Fitting a nanobody to a hydrogenase maturation protease

The surface in front of us is a patch of helices and neighbouring loops on a hydrogenase maturation protease from Alphaproteobacteria. The binder that covers it is a nanobody of 125 residues.

The target's sequence: MLLIGYGNPGRGDDGLGPAFSETMAAKGLPSWEIDTDYQLVAEHAFDVSQHDLVVFADAEIGASVPYSFREIKPGAQEVLGSHSLVPETVLALCQTLYGAEPRAYVLGISGKDFGEVKEGLSAEAQANLAEAEGFFLDWAGKLSACTA

The starting nanobody: QVQLVESGGGSVQAGGSLRLSCAASGQLSNIILFGWFRQAPGKEREGVAALLTSDGSAYYADSVKGRFTVSLDNAKNTVYLQMNSLKPEDTALYYCAARDPSLGSSSGGFGMHYWGQGTQVTVSA

This is the structural model for those sequences.
Amino acid sequence: MLLIGYGNPGRGDDGLGPAFSETMAAKGLPSWEIDTDYQLVAEHAFDVSQHDLVVFADAEIGASVPYSFREIKPGAQEVLGSHSLVPETVLALCQTLYGAEPRAYVLGISGKDFGEVKEGLSAEAQANLAEAEGFFLDWAGKLSACTA
Amino acid sequence: QVQLVESGGGSVQAGGSLRLSCAASGQLSNIILFGWFRQAPGKEREGVAALLTSDGSAYYADSVKGRFTVSLDNAKNTVYLQMNSLKPEDTALYYCAARDPSLGSSSGGFGMHYWGQGTQVTVSA
């Protein structure tokens, strides 16, 4: 299984994805490869193609508090001229270039403070992060128990 | 409905070049990605290149990086595959394909909804 936490730690709550994936890496989860990046790029499509399941973790403005968790399908890139990809586009490239069809999820962690160049999470984002960490550990644990 | 018509295939010696064309017609507004694929005799079909329609970004399989270039002419609705430094291993039937996510998961293995008929590329040693 693959976990990719992405976002910019220098932009307040946009650091939620990296903070999540770094915490999960420190716990040493068996059967999980864990990557932390500033943004999604096309090279992620190869890494995704090597796994049966992928979770993309990032910050979401205005999302359900404390987090949202959803299965996704390959889809459109909505932002013209953007150098970053969305998870659905990474999946589309994964299928196109490598023929792989992993199960994919987005864990969106609620945050509010993305606009300033600063490091550190808001107090609300830290609380939401803790809830998302608890959820993921429980979900990933149950996933391993149900794969028989 | 979308129609894709490939052209530009042929025979060439190793080290040579070819340019494939894929003329797209029909209702293209929902197409998010064009792909080039190839199938050599006795092998499975494989992805060669992808082009995102949103910004024209291009992506390549490792076996063709630096040798092949994909591009889109929006005025002609034509996707090109420029193939340089061709090798005998590039010999295959080449397909153009397009992805329309509004149609759901109707294709096998590659997520493509529309396919051309293919154009043959033969590279002799």

Every structure and binding change here is a computer's prediction, with none observed in the laboratory. Residues are numbered sequentially along each chain, without an antibody numbering scheme. Each round makes one swap in the nanobody's binding loops, CDR1 to CDR3, and compares the result with the best design so far, the incumbent.

We begin in CDR3, where R99 forms a hydrogen bond with the target's Q95. Were the binder to carry R99S, how would it fare against the starting design? Likely worse. The variant has no reliable predicted position on the target, and a reasonable inference is that serine is too short to reach the surface from here.

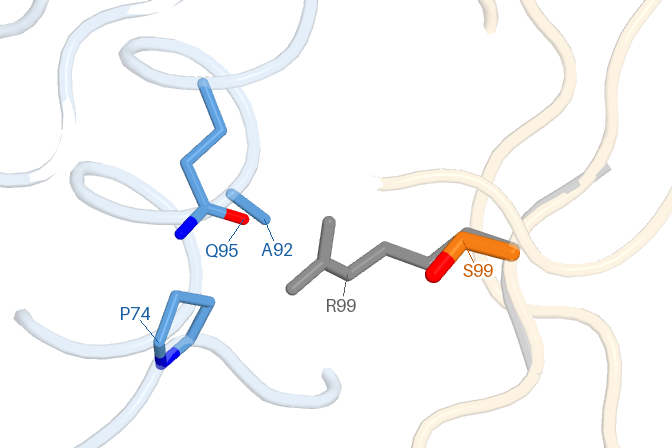
R99S, overlaid on the earlier design's pose, with the old side chain gray, the new one orange and target residues P74, A92 and Q95 blue. These views use one predicted model apiece and draw its polar contacts as dashes; the text counts only contacts that most of the models share.

In CDR1, I32 rests against the target's A76. What verdict would you give I32L? Neutral: predicted binding is about level, and the incumbent stays. Leucine meets the same alanine, so rearranging the branches of an equally large hydrophobic side chain seems to offer little.

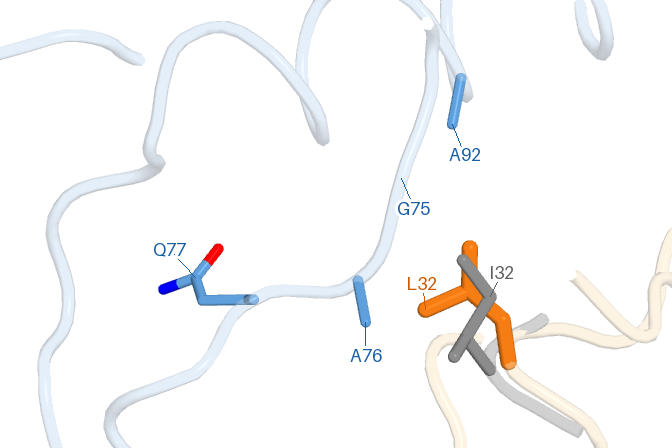
I32L beside target residues G75, A76, Q77 and A92.

D55, in CDR2, only grazes the target's L80, G81 and S82. Would D55S leave the nanobody binding any differently? Yes, it is predicted to bind more strongly, and the swap is kept. S55 forms a hydrogen bond with the target's E78, and the binder's L52 now lies against that glutamate too. Aspartate probably repels E78, whereas a neutral hydroxyl can donate a hydrogen bond to it.

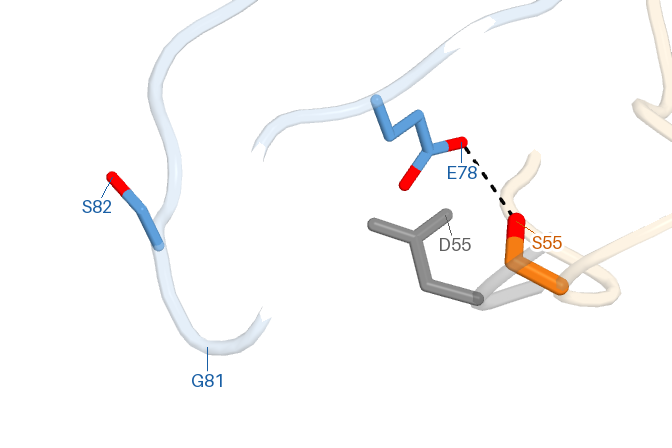
D55S with the target's E78, G81 and S82.

Also in CDR2, A50 sits against T96 on a target helix. Does the A50D variant bind less or more avidly than the incumbent? Far less avidly, by prediction, and no dependable complex emerges. The swap probably pushes a charge into a snug, largely nonpolar spot, where it would shed water with little in return.

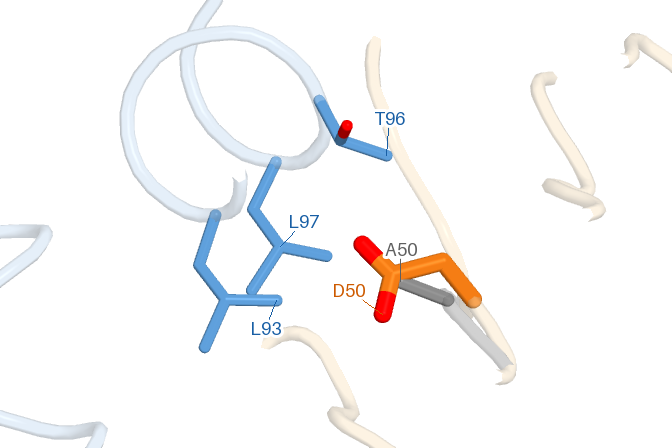
A50D, overlaid on the earlier pose, near target residues L93, T96 and L97.

Return to the binder's L52, which leans on the target's E78. Briefly, what does L52V do to binding? It is predicted to impair it, leaving the nanobody's placement uncertain. Valine is still hydrophobic but is a carbon shorter, which suggests that reach matters here.

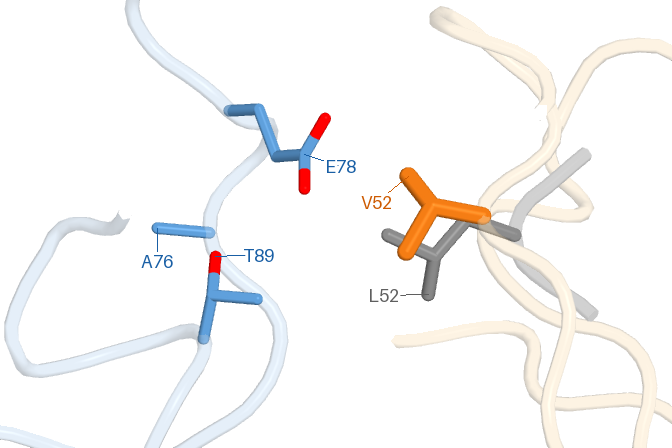
L52V among the target's A76, E78 and T89.

The incumbent therefore still has L52 against the target's E78. How would it fare with L52G? Likely far worse, with no convincing fit to inspect. Glycine removes the side chain and loosens the backbone. Taken with valine, it suggests that the more we cut from this position, the more we lose.

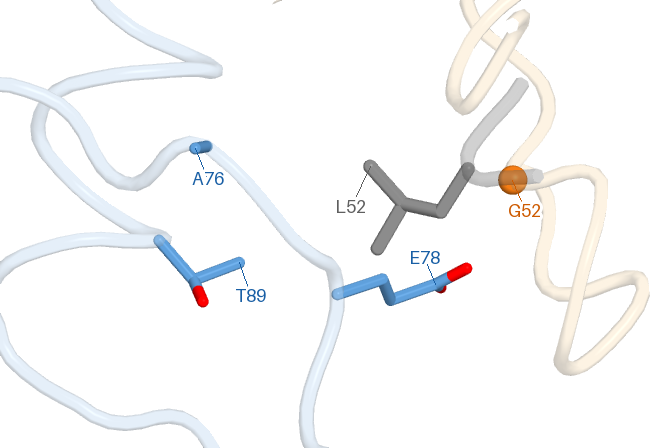
L52G among the target's A76, E78 and T89.

F110, in CDR3, lies across the target's Q95, T96 and G99, where a helix gives way to a loop. What is your verdict on F110L? Strongly unfavourable: computed binding falls a long way, and the bound arrangement is unresolved. Leucine presumably cannot cover the helix end as a broad, flat ring does.

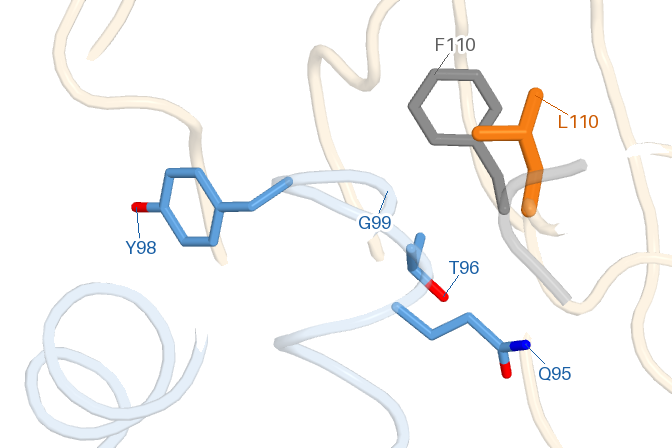
F110L with target residues Q95, T96, Y98 and G99.

L33, in CDR1, is another residue touching the target's T96. Would L33R change how the nanobody binds? Yes, it is expected to bind much more weakly. There are no trustworthy new contacts to read, but a long, charged arginine seems ill suited to the nonpolar side chains gathered around that threonine.

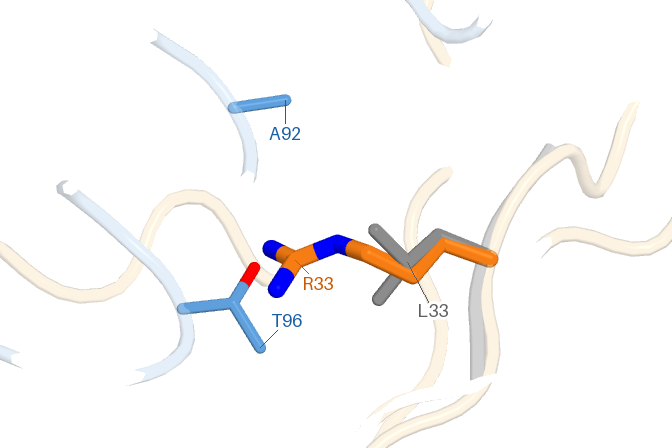
L33R, overlaid on the earlier pose, beside the target's A92 and T96.

In the incumbent, R99 touches the target's P74 and keeps its hydrogen bond to Q95. Can you tell me whether R99W binds less or more avidly? More avidly, the prediction says, and it becomes the incumbent. W99 gives up the hydrogen bond and spreads over the target's P74, G75 and A92. Recall the serine tried here: both swaps give up arginine's polar tip, so the difference probably lies in having enough side chain to cover this patch.

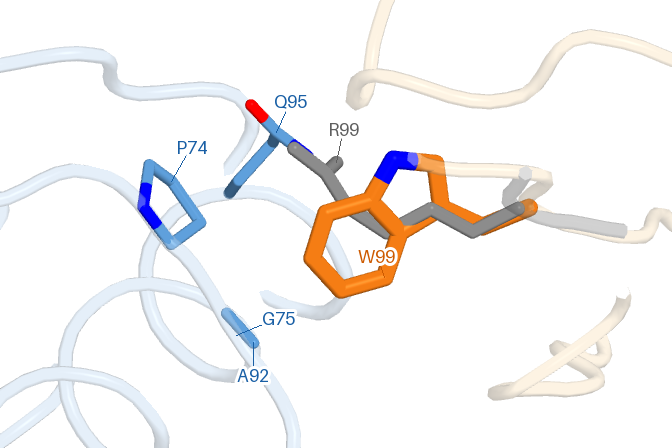
R99W with target residues P74, G75, A92 and Q95.

Further along CDR3, M112 presses on the target's T96. In short, what does M112H do to binding? It impairs it severely in the calculation, which cannot settle on a bound position. Histidine is more polar and less pliable than methionine, and may be unable to mould itself against the helix.

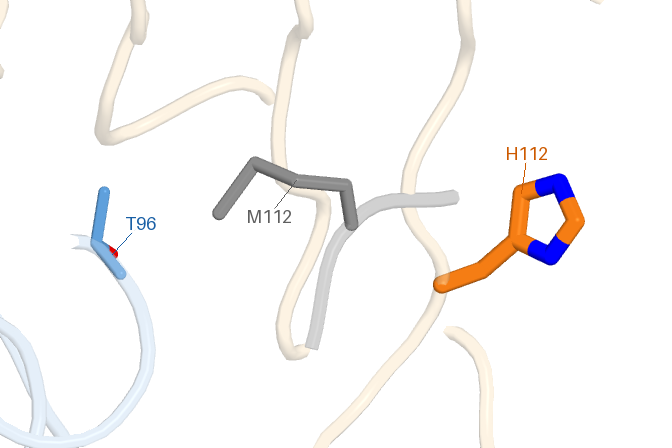
M112H, overlaid on the earlier pose, next to the target's T96.

Back in CDR2, L52 still rests on the target's E78. Were the binder to carry L52F, how would it compare with the incumbent? Likely better, and we carry it forward. F52 reaches the target's A76, T89, A92 and L93, although the binder's S54 loses a hydrogen bond to E78 and W99 loses touch with the target's G75. The ring seems to fill a space between loop and helix well enough to outweigh those losses.

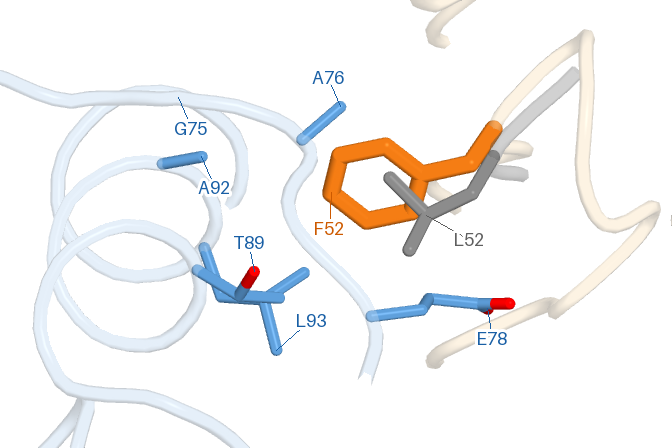
L52F amid the target's G75, A76, E78, T89, A92 and L93.

The binder's S55 lies against the target's E78 and hydrogen-bonds to it. How would you judge S55D, which restores the starting residue in these new surroundings? Very unfavourable: predicted binding drops sharply. D55 touches the target's L80 and loses E78. Elsewhere, W99 regains the target's G75, while F110 loses its contact with the target's Y98. Serine now beats aspartate in two backgrounds, supporting the idea that E78 prefers a hydrogen-bond donor to another negative charge.

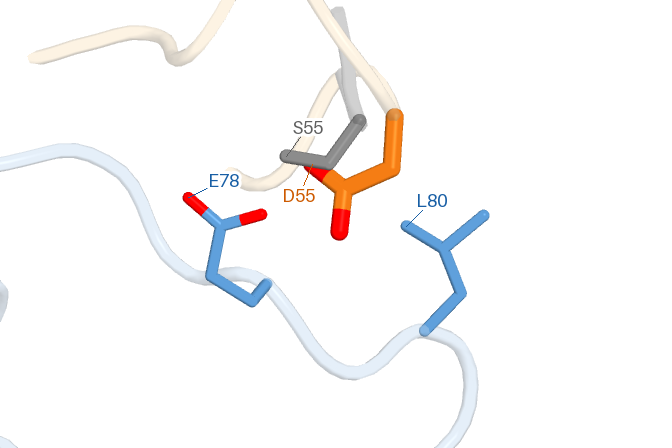
S55D with target residues E78 and L80.

Y59, in CDR2, nestles against the target's A42, L85 and L93. Would Y59D make any difference? Yes, binding is predicted to be far weaker, with no credible docked arrangement. All three partners are hydrophobic, so trading an aromatic ring for a small charged group probably costs both coverage and chemical compatibility.

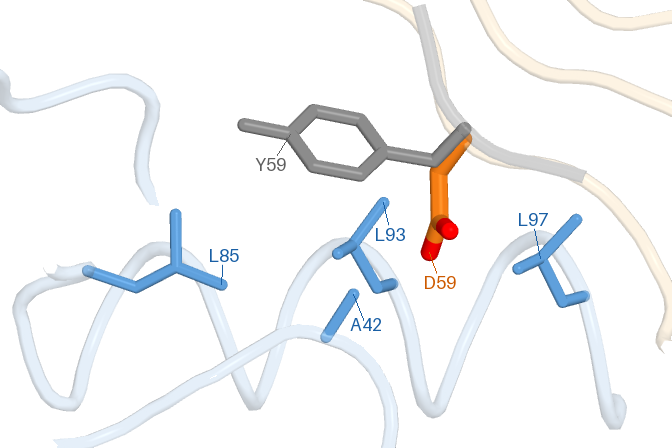
Y59D, overlaid on the earlier pose, with the target's A42, L85, L93 and L97.

G111, in CDR3, makes only glancing contact with the target's Q95 and E101. Would you expect G111H to bind less or more avidly? Much less avidly, as computed, and the variant cannot be placed with any certainty. Such faint contacts do not explain so large a loss. Perhaps there is no room for a side chain, or the loop needs a bend that glycine makes easily.

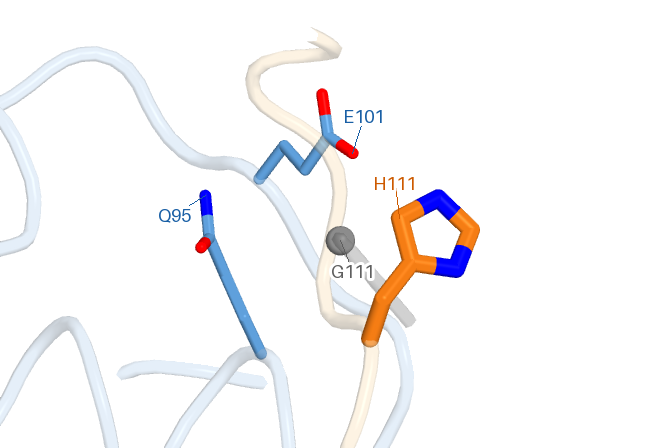
G111H near target residues Q95 and E101.

The binder's F52 is seated against the target's A76, T89, A92 and L93. Briefly, what of F52W and binding? It is predicted to impair it greatly, and no clear bound structure results. Tryptophan's double ring probably overfills the space that phenylalanine occupies, so the benefit of size here appears to have a limit.

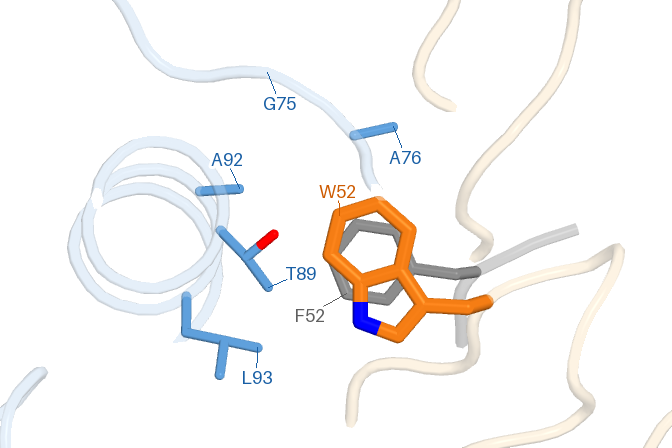
F52W amid the target's G75, A76, T89, A92 and L93.

In CDR1, I32 still touches the target's A76. How would a binder carrying I32V fare against the incumbent? Likely better, and it takes over. V32 keeps the contact with A76, while F52 adds the target's E78 and W99 recovers the target's G75. Leucine, the same size as isoleucine, makes no clear difference in the starting design, so trimming a carbon may be what lets the two rings settle closer.

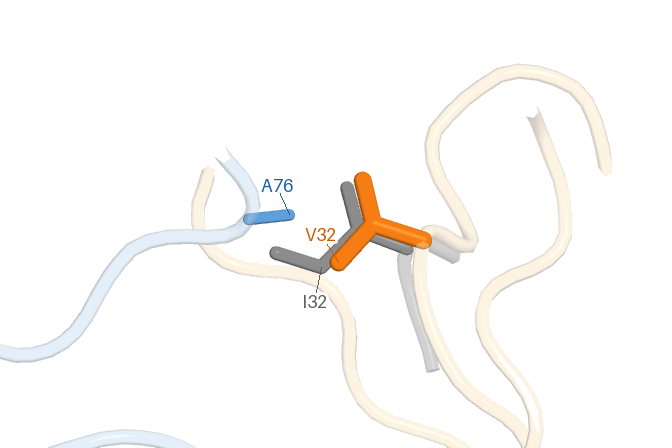
I32V beside the target's A76.

The binder's G111 continues to brush the target's Q95 and E101. What verdict would you give G111S? Strongly unfavourable: modelled binding falls steeply, and the nanobody's position is again in doubt. The contacts offer no explanation, but if even serine fares like histidine, the loop probably depends on glycine's backbone freedom or its lack of a side chain.

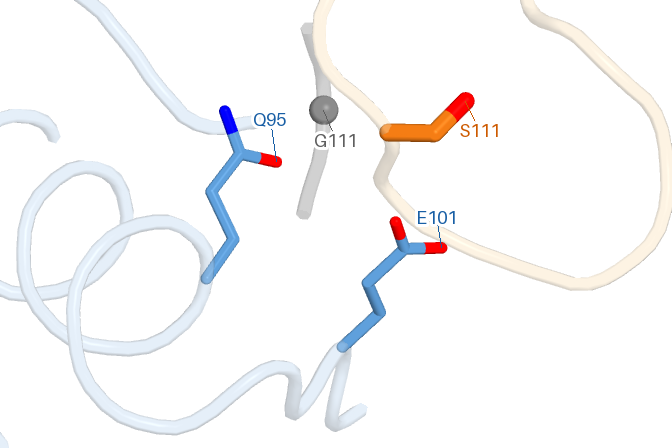
G111S, overlaid on the earlier pose, near target residues Q95 and E101.

The best design overall carries I32V, L52F, D55S and R99W. It is predicted to bind far better than the starting nanobody, and its interface is modelled with confidence.

Its sequence: QVQLVESGGGSVQAGGSLRLSCAASGQLSNIVLFGWFRQAPGKEREGVAALFTSSGSAYYADSVKGRFTVSLDNAKNTVYLQMNSLKPEDTALYYCAAWDPSLGSSSGGFGMHYWGQGTQVTVSA

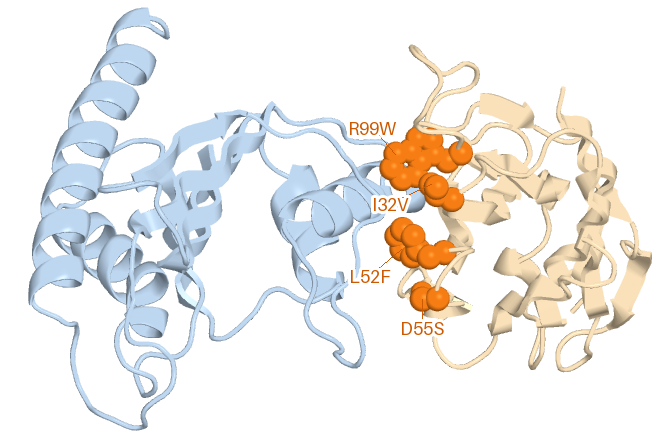
The whole final complex, with the target pale blue, the binder pale orange and the side chains that differ from the start as orange spheres.

What, then, does this target want from a binder? The predictions favour a close-fitting, mostly nonpolar cover over the target's helix from T89 to Y98 and the loops beside it, built on four aromatic residues. The binder's F52 bridges the target's A76 and E78 to the helix, and Y59 covers the target's A42, L85 and L93. W99 lies over the target's P74, G75 and A92, and F110 caps the target's T96, Y98 and G99. Size needs matching to each spot: phenylalanine comes out ahead of both smaller and larger residues at binder position 52, while the compact valine is preferred at 32.

Around the target's T96, the predictions favour keeping the binder's L33, A50 and M112 nonpolar. At the target's E78 they favour neutral hydrogen-bond donors, supplied by the binder's S55 and S57. The framework adds F37 against the target's T96 and a salt bridge from K65 to the target's E43, although no round tests F37, S57 or K65.

The predictions count against charged or polar replacements around the target's T96, a negative charge at binder position 55 or 59, and shrinking the side chains at 52, 99 or 110. They also favour leaving the binder's G111 as glycine, however little of the target it touches.